The target was a bacterial YCII-related domain-containing protein.

Target sequence: MQYLLLCCFDEERWANLPESRRDEIMRQYGAWKQEITQSGQYRAGAKLQPTSSATTIRARHGKPTLTDGPFAETKEQLGGYHLIECQDLDEALAVARRIPTLDAGGVIEVRPLDPTM

Starting minibinder sequence: GREEFLREFKELKKDILKELRENNLSEEKIEKAKRKLKEFREEYESGKEVNVEQFGFYLAMKFLGR

Modelled complex:
Amino acid sequence: MQYLLLCCFDEERWANLPESRRDEIMRQYGAWKQEITQSGQYRAGAKLQPTSSATTIRARHGKPTLTDGPFAETKEQLGGYHLIECQDLDEALAVARRIPTLDAGGVIEVRPLDPTM
Amino acid sequence: GREEFLREFKELKKDILKELRENNLSEEKIEKAKRKLKEFREEYESGKEVNVEQFGFYLAMKFLGR
């Protein structure tokens, strides 16, 4: 069963961390990614650019409109994602718990994919 | 051992720099990546335990968003 890991963080808090701390977290993240790649659980993923690069498209009266920024105005914003293959949610949570951004105030939403699609 | 590290590191450096250029990263970003590669080599030479494959994932995440 496939799970999407939505890795979110407060962009201001992240930017205010010392650069050495951010780099240490990213090194640990590389280790995490290598481990799940070797276990065969990793499928896909990407780091996203900051929300300042986002464009939101909405339809109004059948016409698309564009606004700068993300559609959600939450404290934590989506910064990246991983698609993983696990037997069940318990295994997916065990994988997600090891993502090192959690120790720096990040949050991770774990969402099973809809198998009917 | 040391021979395996040097072989793996040389291959990683070649592969990552090629990929950065193919993805049209600026010379400034490429120079930053070269500095990280040099720092990693120095970590190894200082006696620290390192993992070339894990460092490769770090570079791809940091510079290529992967």
């Amino acid at each position: 069963m496939q799970y999407l890991l939505l890795c979110c963080f407060d962009e201001e808090r992240w930017a205010n961390l010392p650069e050495s701390r951010r780099d240490e977290i990213m090194r640990q993240y590389g280790a995490w990614k290598q481990e799940i790649t070797q276990s065969g659980q990793y499928r896909a993923g990407a780091k996203l650019q900051p929300t300042s690069s986002a464009t939101t498209i909405r339809a109004r009266h059948g016409k698309p409109t564009l606004t700068d920024g993300p559609f959600a105005e939450t404290k934590e914003q989506l910064g990246g994602y991983h698609l993983i293959e696990c037997q069940d949610l318990d295994e997916a949570l065990a994988v997600a718990r090891r993502i090192p951004t959690l120790d720096a105030g990040g949050v991770i939403e774990v969402r099973p994919l809809d198998p009917t699609m | 051992g040391r021979e395996e590290f040097l072989r793996e590191f040389k291959e990683l450096k070649k592969d990552i720099l090629k990929e950065l250029r193919e993805n049209n990263l600026s010379e400034e970003k490429i120079e930053k990546a070269k500095r990280k590669l040099k720092e990693f080599r120095e970590e190894y030479e200082s006696g620290k335990e390192v993992n070339v494959e894990q460092f490769g994932f770090y570079l791809a995440m940091k510079f290529l968003g992967r």

All structures and binding effects described here were computed, and none was measured.

The first mutant carried Gly65→Leu, in a loop of the binder, and was predicted to bind the target worse than the starting design. Gly65 had made a backbone-to-backbone hydrogen bond with target Lys47, but with leucine the binder could not be placed reliably. Glycine allows backbone shapes that other residues resist, and this loop may have needed one.

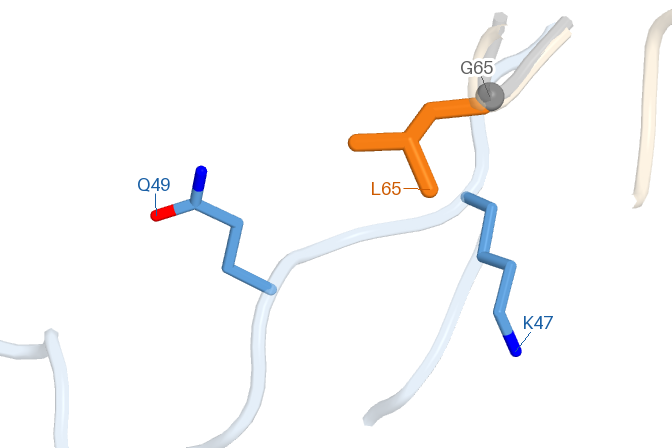
Gly65→Leu beside target Lys47 and Gln49, with the old side chain gray, the new one orange and target residues blue, as in all the close-ups. Throughout, dashed lines are the polar contacts of just the one model drawn; the text goes by what most predictions agree on, which may be fewer bonds.

The Glu43→Asp mutant, in the binder's second helix, was expected to lose affinity. Glu43 had formed a salt bridge with target Arg27. Aspartate keeps the charge but is one carbon shorter, so reach may have mattered, although the modelled complex was too uncertain to show this. The starting design remained the current lead.

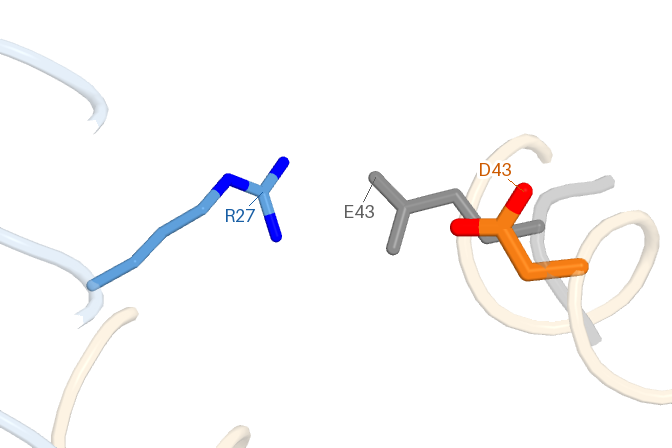
Glu43→Asp with target Arg27.

For Met61→Trp, in the binder's third helix, the computed verdict was a gain. Methionine had rested against target Met26, Tyr29 and Lys33. Tryptophan kept the first two and reached across to Ala46, Lys47 and His82 on the target's strands, adding a backbone hydrogen bond to Lys47. Binder Lys62 also gained a backbone bond to that lysine, and binder Glu53 a hydrogen bond to target Gln34. The broad indole ring probably filled space between the target's helix and strands that methionine had left open. This mutant became the current lead.

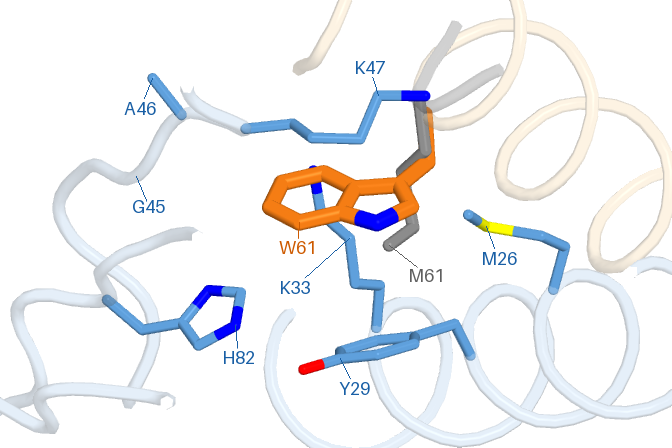
Met61→Trp among target Met26, Tyr29, Lys33, Ala46, Lys47 and His82.

In silico, Glu43→Asp lowered affinity when made in this new background. The salt bridge to target Arg27 vanished, and aspartate found no lasting partner. Binder Lys36 now lay near Arg27, setting two positive charges together, while binder Phe55 and Trp61 lost their packing on target Arg27 and Met26, respectively. The right charge was apparently of little use on a shorter side chain.

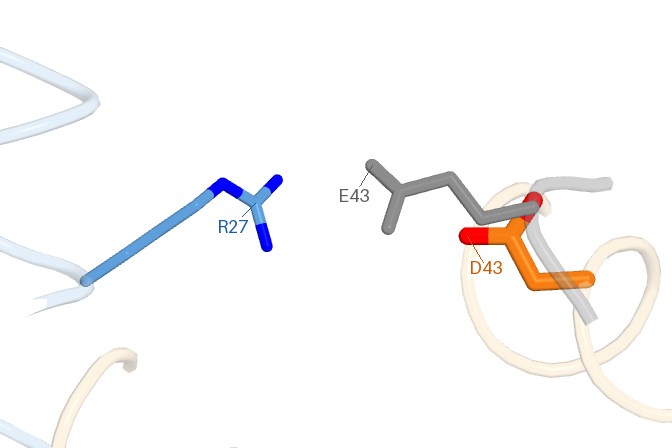
Glu43→Asp with target Arg27.

Carrying Glu53→Ala and Phe57→Ile, both in its third helix, the binder was predicted to attach less firmly. Glu53 had hydrogen-bonded to target Gln34 and Gln38, whereas alanine only grazed Gln34. Phe57 had covered target Gly30, Lys33, Gln34 and Thr37, and isoleucine fell short of Thr37. Either swap, or both, could have caused the loss.

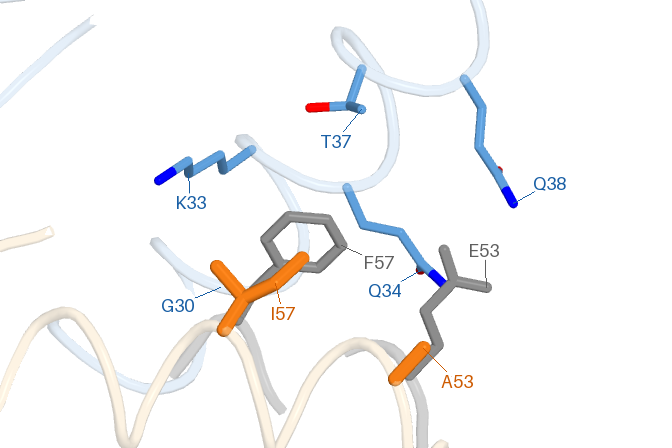
Glu53→Ala and Phe57→Ile with target Gly30, Lys33, Gln34, Thr37 and Gln38.

The Phe57→Asn mutant bound worse in the model. Asparagine hydrogen-bonded to the backbone of target Gly30 and still touched Lys33, but gave up Gln34 and Thr37. Binder Glu53 also lost its bond to Gln34. A glycine in a helix leaves a shallow hollow on which a flat ring can lie, and the new polar bond seemed a poor trade for that coverage.

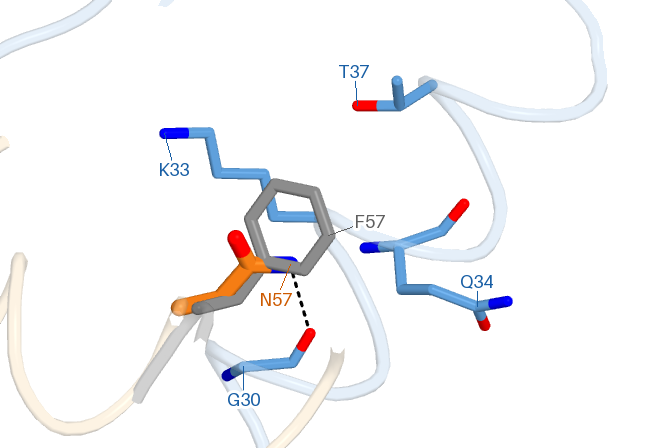
Phe57→Asn with target Gly30, Lys33, Gln34 and Thr37.

The mutant combining Lys32→Tyr and Asn51→Asp was expected to gain a great deal of affinity. In the binder's second helix, Lys32 had formed a salt bridge with target Glu19, while tyrosine both hydrogen-bonded to that glutamate and packed against it. In a binder loop, Asn51 had only brushed target Gln34, while aspartate made a hydrogen bond to it. Binder Lys62 also settled onto target Met26. Better contacts at both ends of the interface plausibly helped, though the credit could not be divided. Both swaps joined Trp61 in the current lead.

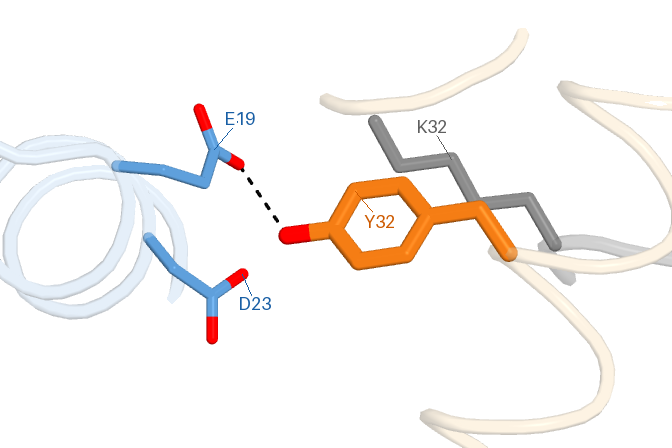
Lys32→Tyr with target Glu19 and Asp23.

For Tyr32→Phe with Phe57→Ile, the computed verdict was a large loss. Phenylalanine at binder position 32 still lay against target Glu19 but had no hydroxyl to bond with it. Isoleucine again missed target Thr37. The result was consistent with a role for the hydroxyl, but the second swap prevented a clean test.

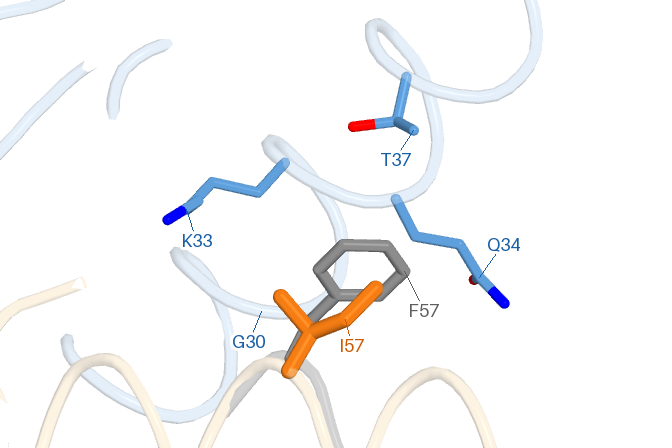
Phe57→Ile with target Gly30, Lys33, Gln34 and Thr37.

In silico, Phe57→His with Lys62→Met lowered affinity. Histidine touched the same target residues as phenylalanine. Methionine, in the binder's third helix, kept the packing on target Met26 and the backbone bond to Lys47, but could not make lysine's salt bridges with target Glu19 and Asp23. Binder Glu39 now sat near the like-charged Asp23, and binder Trp61 lost its Met26 contact and its bond to Lys47. Removing a positive charge beside an acidic patch was a likely cost, though the more polar histidine ring may have contributed.

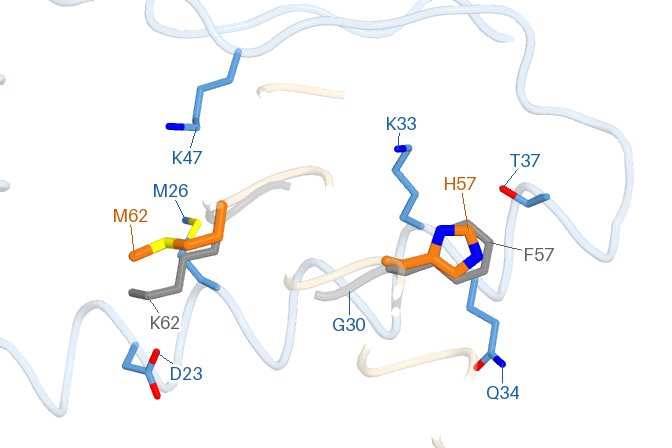
Phe57→His and Lys62→Met with target Asp23, Met26, Gly30, Lys33, Gln34, Thr37 and Lys47.

With Asp51→Ile, the binder was predicted to hold the target less firmly. Isoleucine could not replace the hydrogen bond to target Gln34 and made no persistent contact. Binder Glu53 lost its bond to Gln34 too, and binder Tyr32 and Lys62 lost their packing on target Glu19 and Met26, respectively. This lone swap suggested that aspartate helped seat more of the interface than its own bond implied.

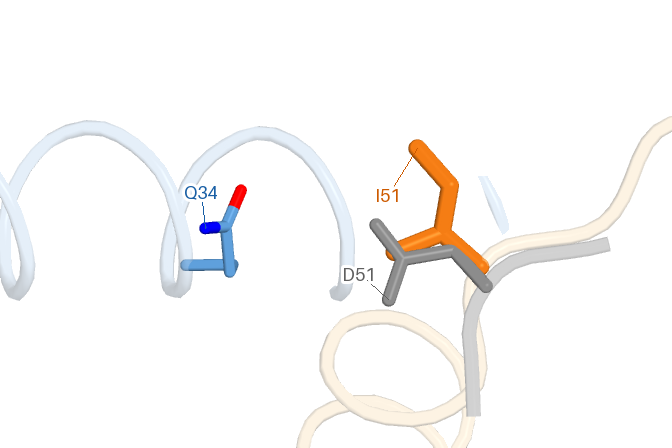
Asp51→Ile with target Gln34.

The mutant with Tyr32→Lys and Glu53→Tyr was modelled as binding far worse. The restored lysine did not recover its earlier salt bridge with target Glu19, or any other stable contact. Tyrosine at binder position 53 only skimmed target Gln34, forfeiting glutamate's bonds to Gln34 and Gln38. Both ends of the interface had lost hydrogen bonds, which may explain the size of the drop.

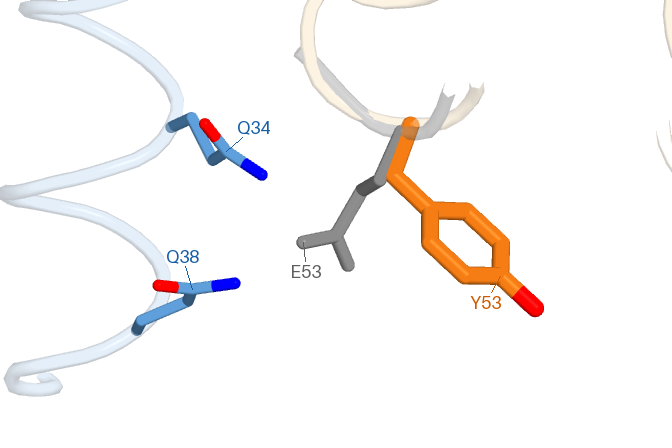
Glu53→Tyr with target Gln34 and Gln38.

The Asp51→Gln and Arg66→Ala mutant was expected to lose much of its affinity. Yet glutamine still hydrogen-bonded to target Gln34, and alanine, at the binder's C-terminus, kept the backbone bond to target Lys33. Only the packing of binder Tyr32 on target Glu19 disappeared. Both swaps removed a charge, but the contacts did not explain so large a loss.

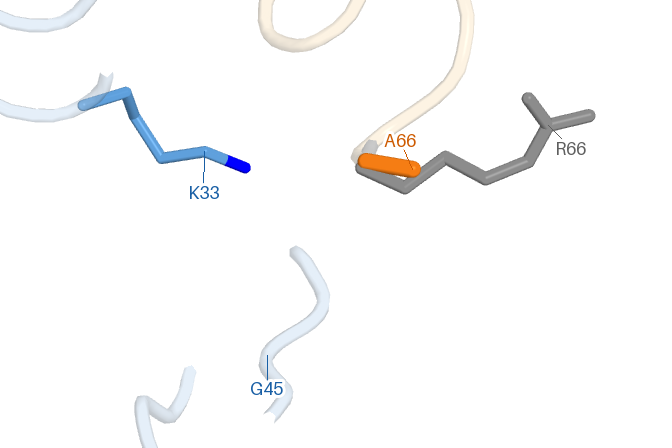
Arg66→Ala with target Lys33 and Gly45.

For Phe57→Val with Arg66→Gln, the prediction was a large loss. No dependable binding arrangement emerged, so the new contacts could not be read. Valine is much smaller than the ring that had spanned target Gly30 to Thr37, and is less suited to a helix, but the swap of the terminal arginine could also have been responsible.

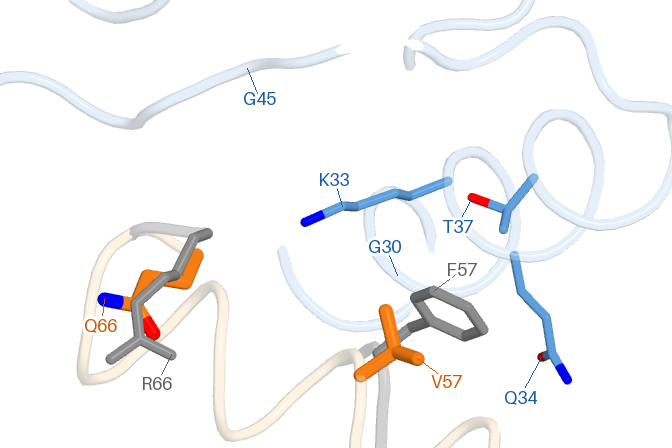
Phe57→Val and Arg66→Gln with target Gly30, Lys33, Gln34, Thr37 and Gly45.

In silico, Glu43→Asp with Glu53→Lys reduced affinity. Aspartate again failed to hold target Arg27, and binder Lys36 again lay close to that like charge. Lysine at binder position 53 scarcely met target Gln34 and did not bond to Gln38. Like alanine and tyrosine, it lacked the carboxylate that had engaged both glutamines, although none of those three swaps was tested alone.

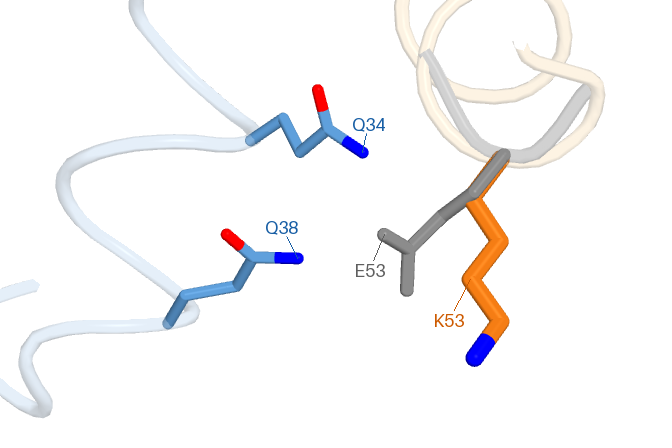
Glu53→Lys with target Gln34 and Gln38.

Carrying Tyr58→Thr in its third helix, the binder was predicted to attach far less firmly. Tyrosine had packed against target Asp23, Met26 and Arg27 and hydrogen-bonded to Asp23. Threonine kept Met26 and Arg27 but lost Asp23 entirely. Binder Tyr32 also lost its packing on target Glu19, binder Lys62 its salt bridge there, and binder Gln54 its bond to target Gln34. Threonine has a hydroxyl too, but tyrosine's ring was probably needed both to deliver that group and to fill the center of the interface.

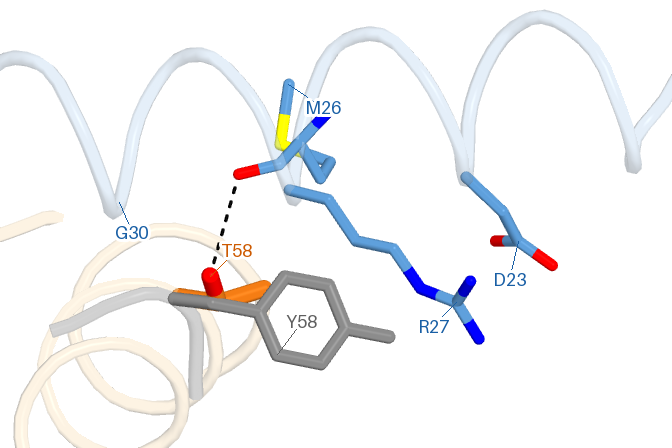
Tyr58→Thr with target Asp23, Met26, Arg27 and Gly30.

The mutant with Phe55→Met and Arg66→Ala bound far worse in the model. Phe55, in the binder's third helix, had rested on target Arg27, a residue that often pairs well with aromatic rings. The mutant's position on the target was too uncertain to interpret. Every mutant that replaced Arg66 had fared much worse, but always with a second swap, so its side chain's role stayed unresolved.

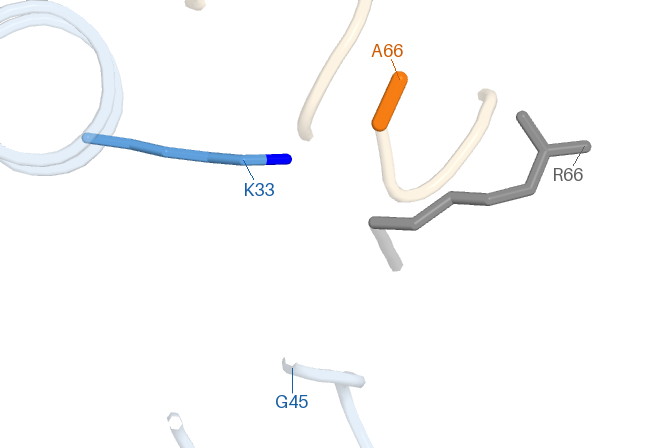
Arg66→Ala with target Lys33 and Gly45.

The Glu43→Trp mutant was expected to lose affinity. The salt bridge with target Arg27 was gone, and the ring made no consistent contact in its place. Since both a short acid and a large neutral ring fell short, this position seemed to need charge and reach together.

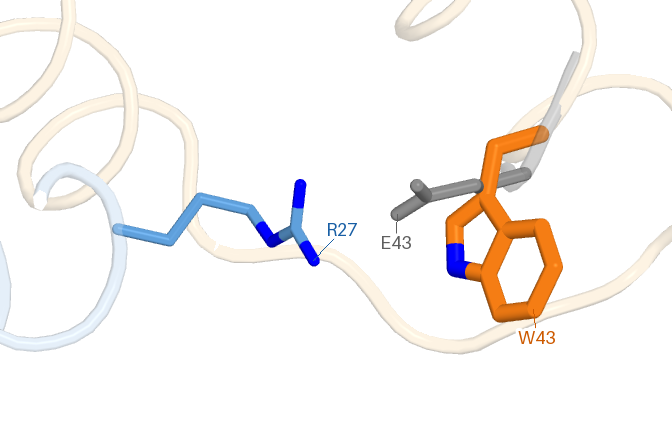
Glu43→Trp with target Arg27.

For Glu43→Leu with Tyr58→Glu, the computed verdict was a large loss, and no trustworthy complex was obtained. Leucine could not form a salt bridge with target Arg27. Glutamate removed the central ring and would have brought a negative charge toward target Asp23. Both were plausible causes.

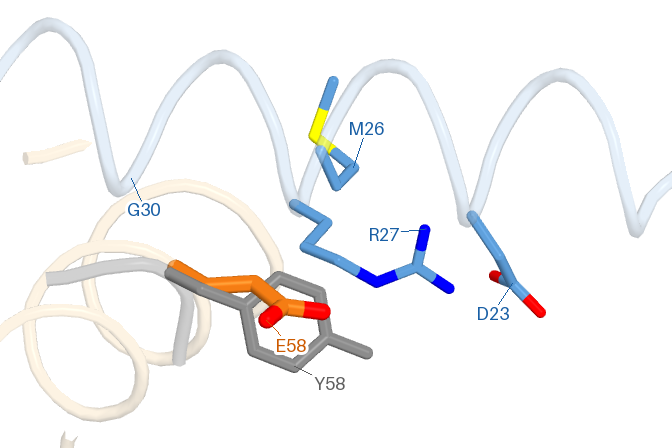
Tyr58→Glu with target Asp23, Met26, Arg27 and Gly30.

The best design overall carried Lys32→Tyr, Asn51→Asp and Met61→Trp. It was predicted to bind far better than the starting design, with a confidently modelled interface.

Final sequence: GREEFLREFKELKKDILKELRENNLSEEKIEYAKRKLKEFREEYESGKEVDVEQFGFYLAWKFLGR

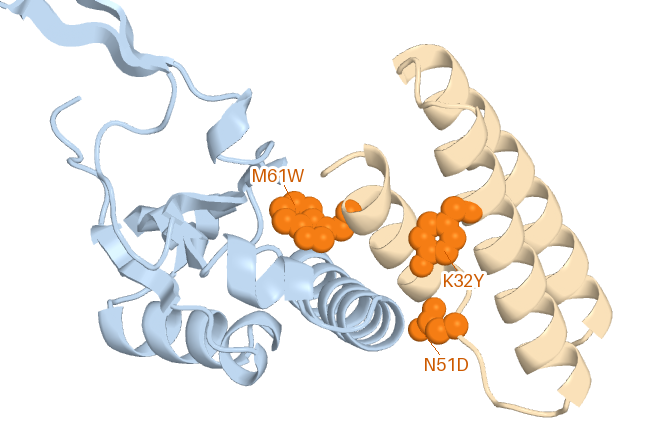
The final complex, with the target pale blue, the binder pale orange and the side chains that differ from the start shown as orange spheres.

The predictions favored an aromatic core on the binder's third helix. Phe57 covered target Gly30, Lys33, Gln34 and Thr37, Tyr58 lay on Met26 and Arg27 while bonding to Asp23, and Trp61 bridged from the target's helix to Ala46, Lys47 and His82. Binder Phe55 added packing on target Arg27, though it was never varied alone.

Around that core, the favored designs matched each polar patch. The target's acidic Glu19 and Asp23 were met by the hydroxyl of binder Tyr32 and the positive charges of binder Lys36 and Lys62. Target Arg27 called for the long acidic side chain of binder Glu43. Target Gln34 took hydrogen bonds from binder Asp51, Glu53 and Gln54, with Glu53 also reaching Gln38. At the binder's tail, Gly65 and Arg66 made backbone bonds to target Lys47 and Lys33, respectively, and were best left in place.

The predictions argued against shrinking the core rings, shortening or neutralizing Glu43, putting a hydrophobic residue at binder position 51, adding bulk at Gly65, and leaving like charges near target Asp23 or Arg27.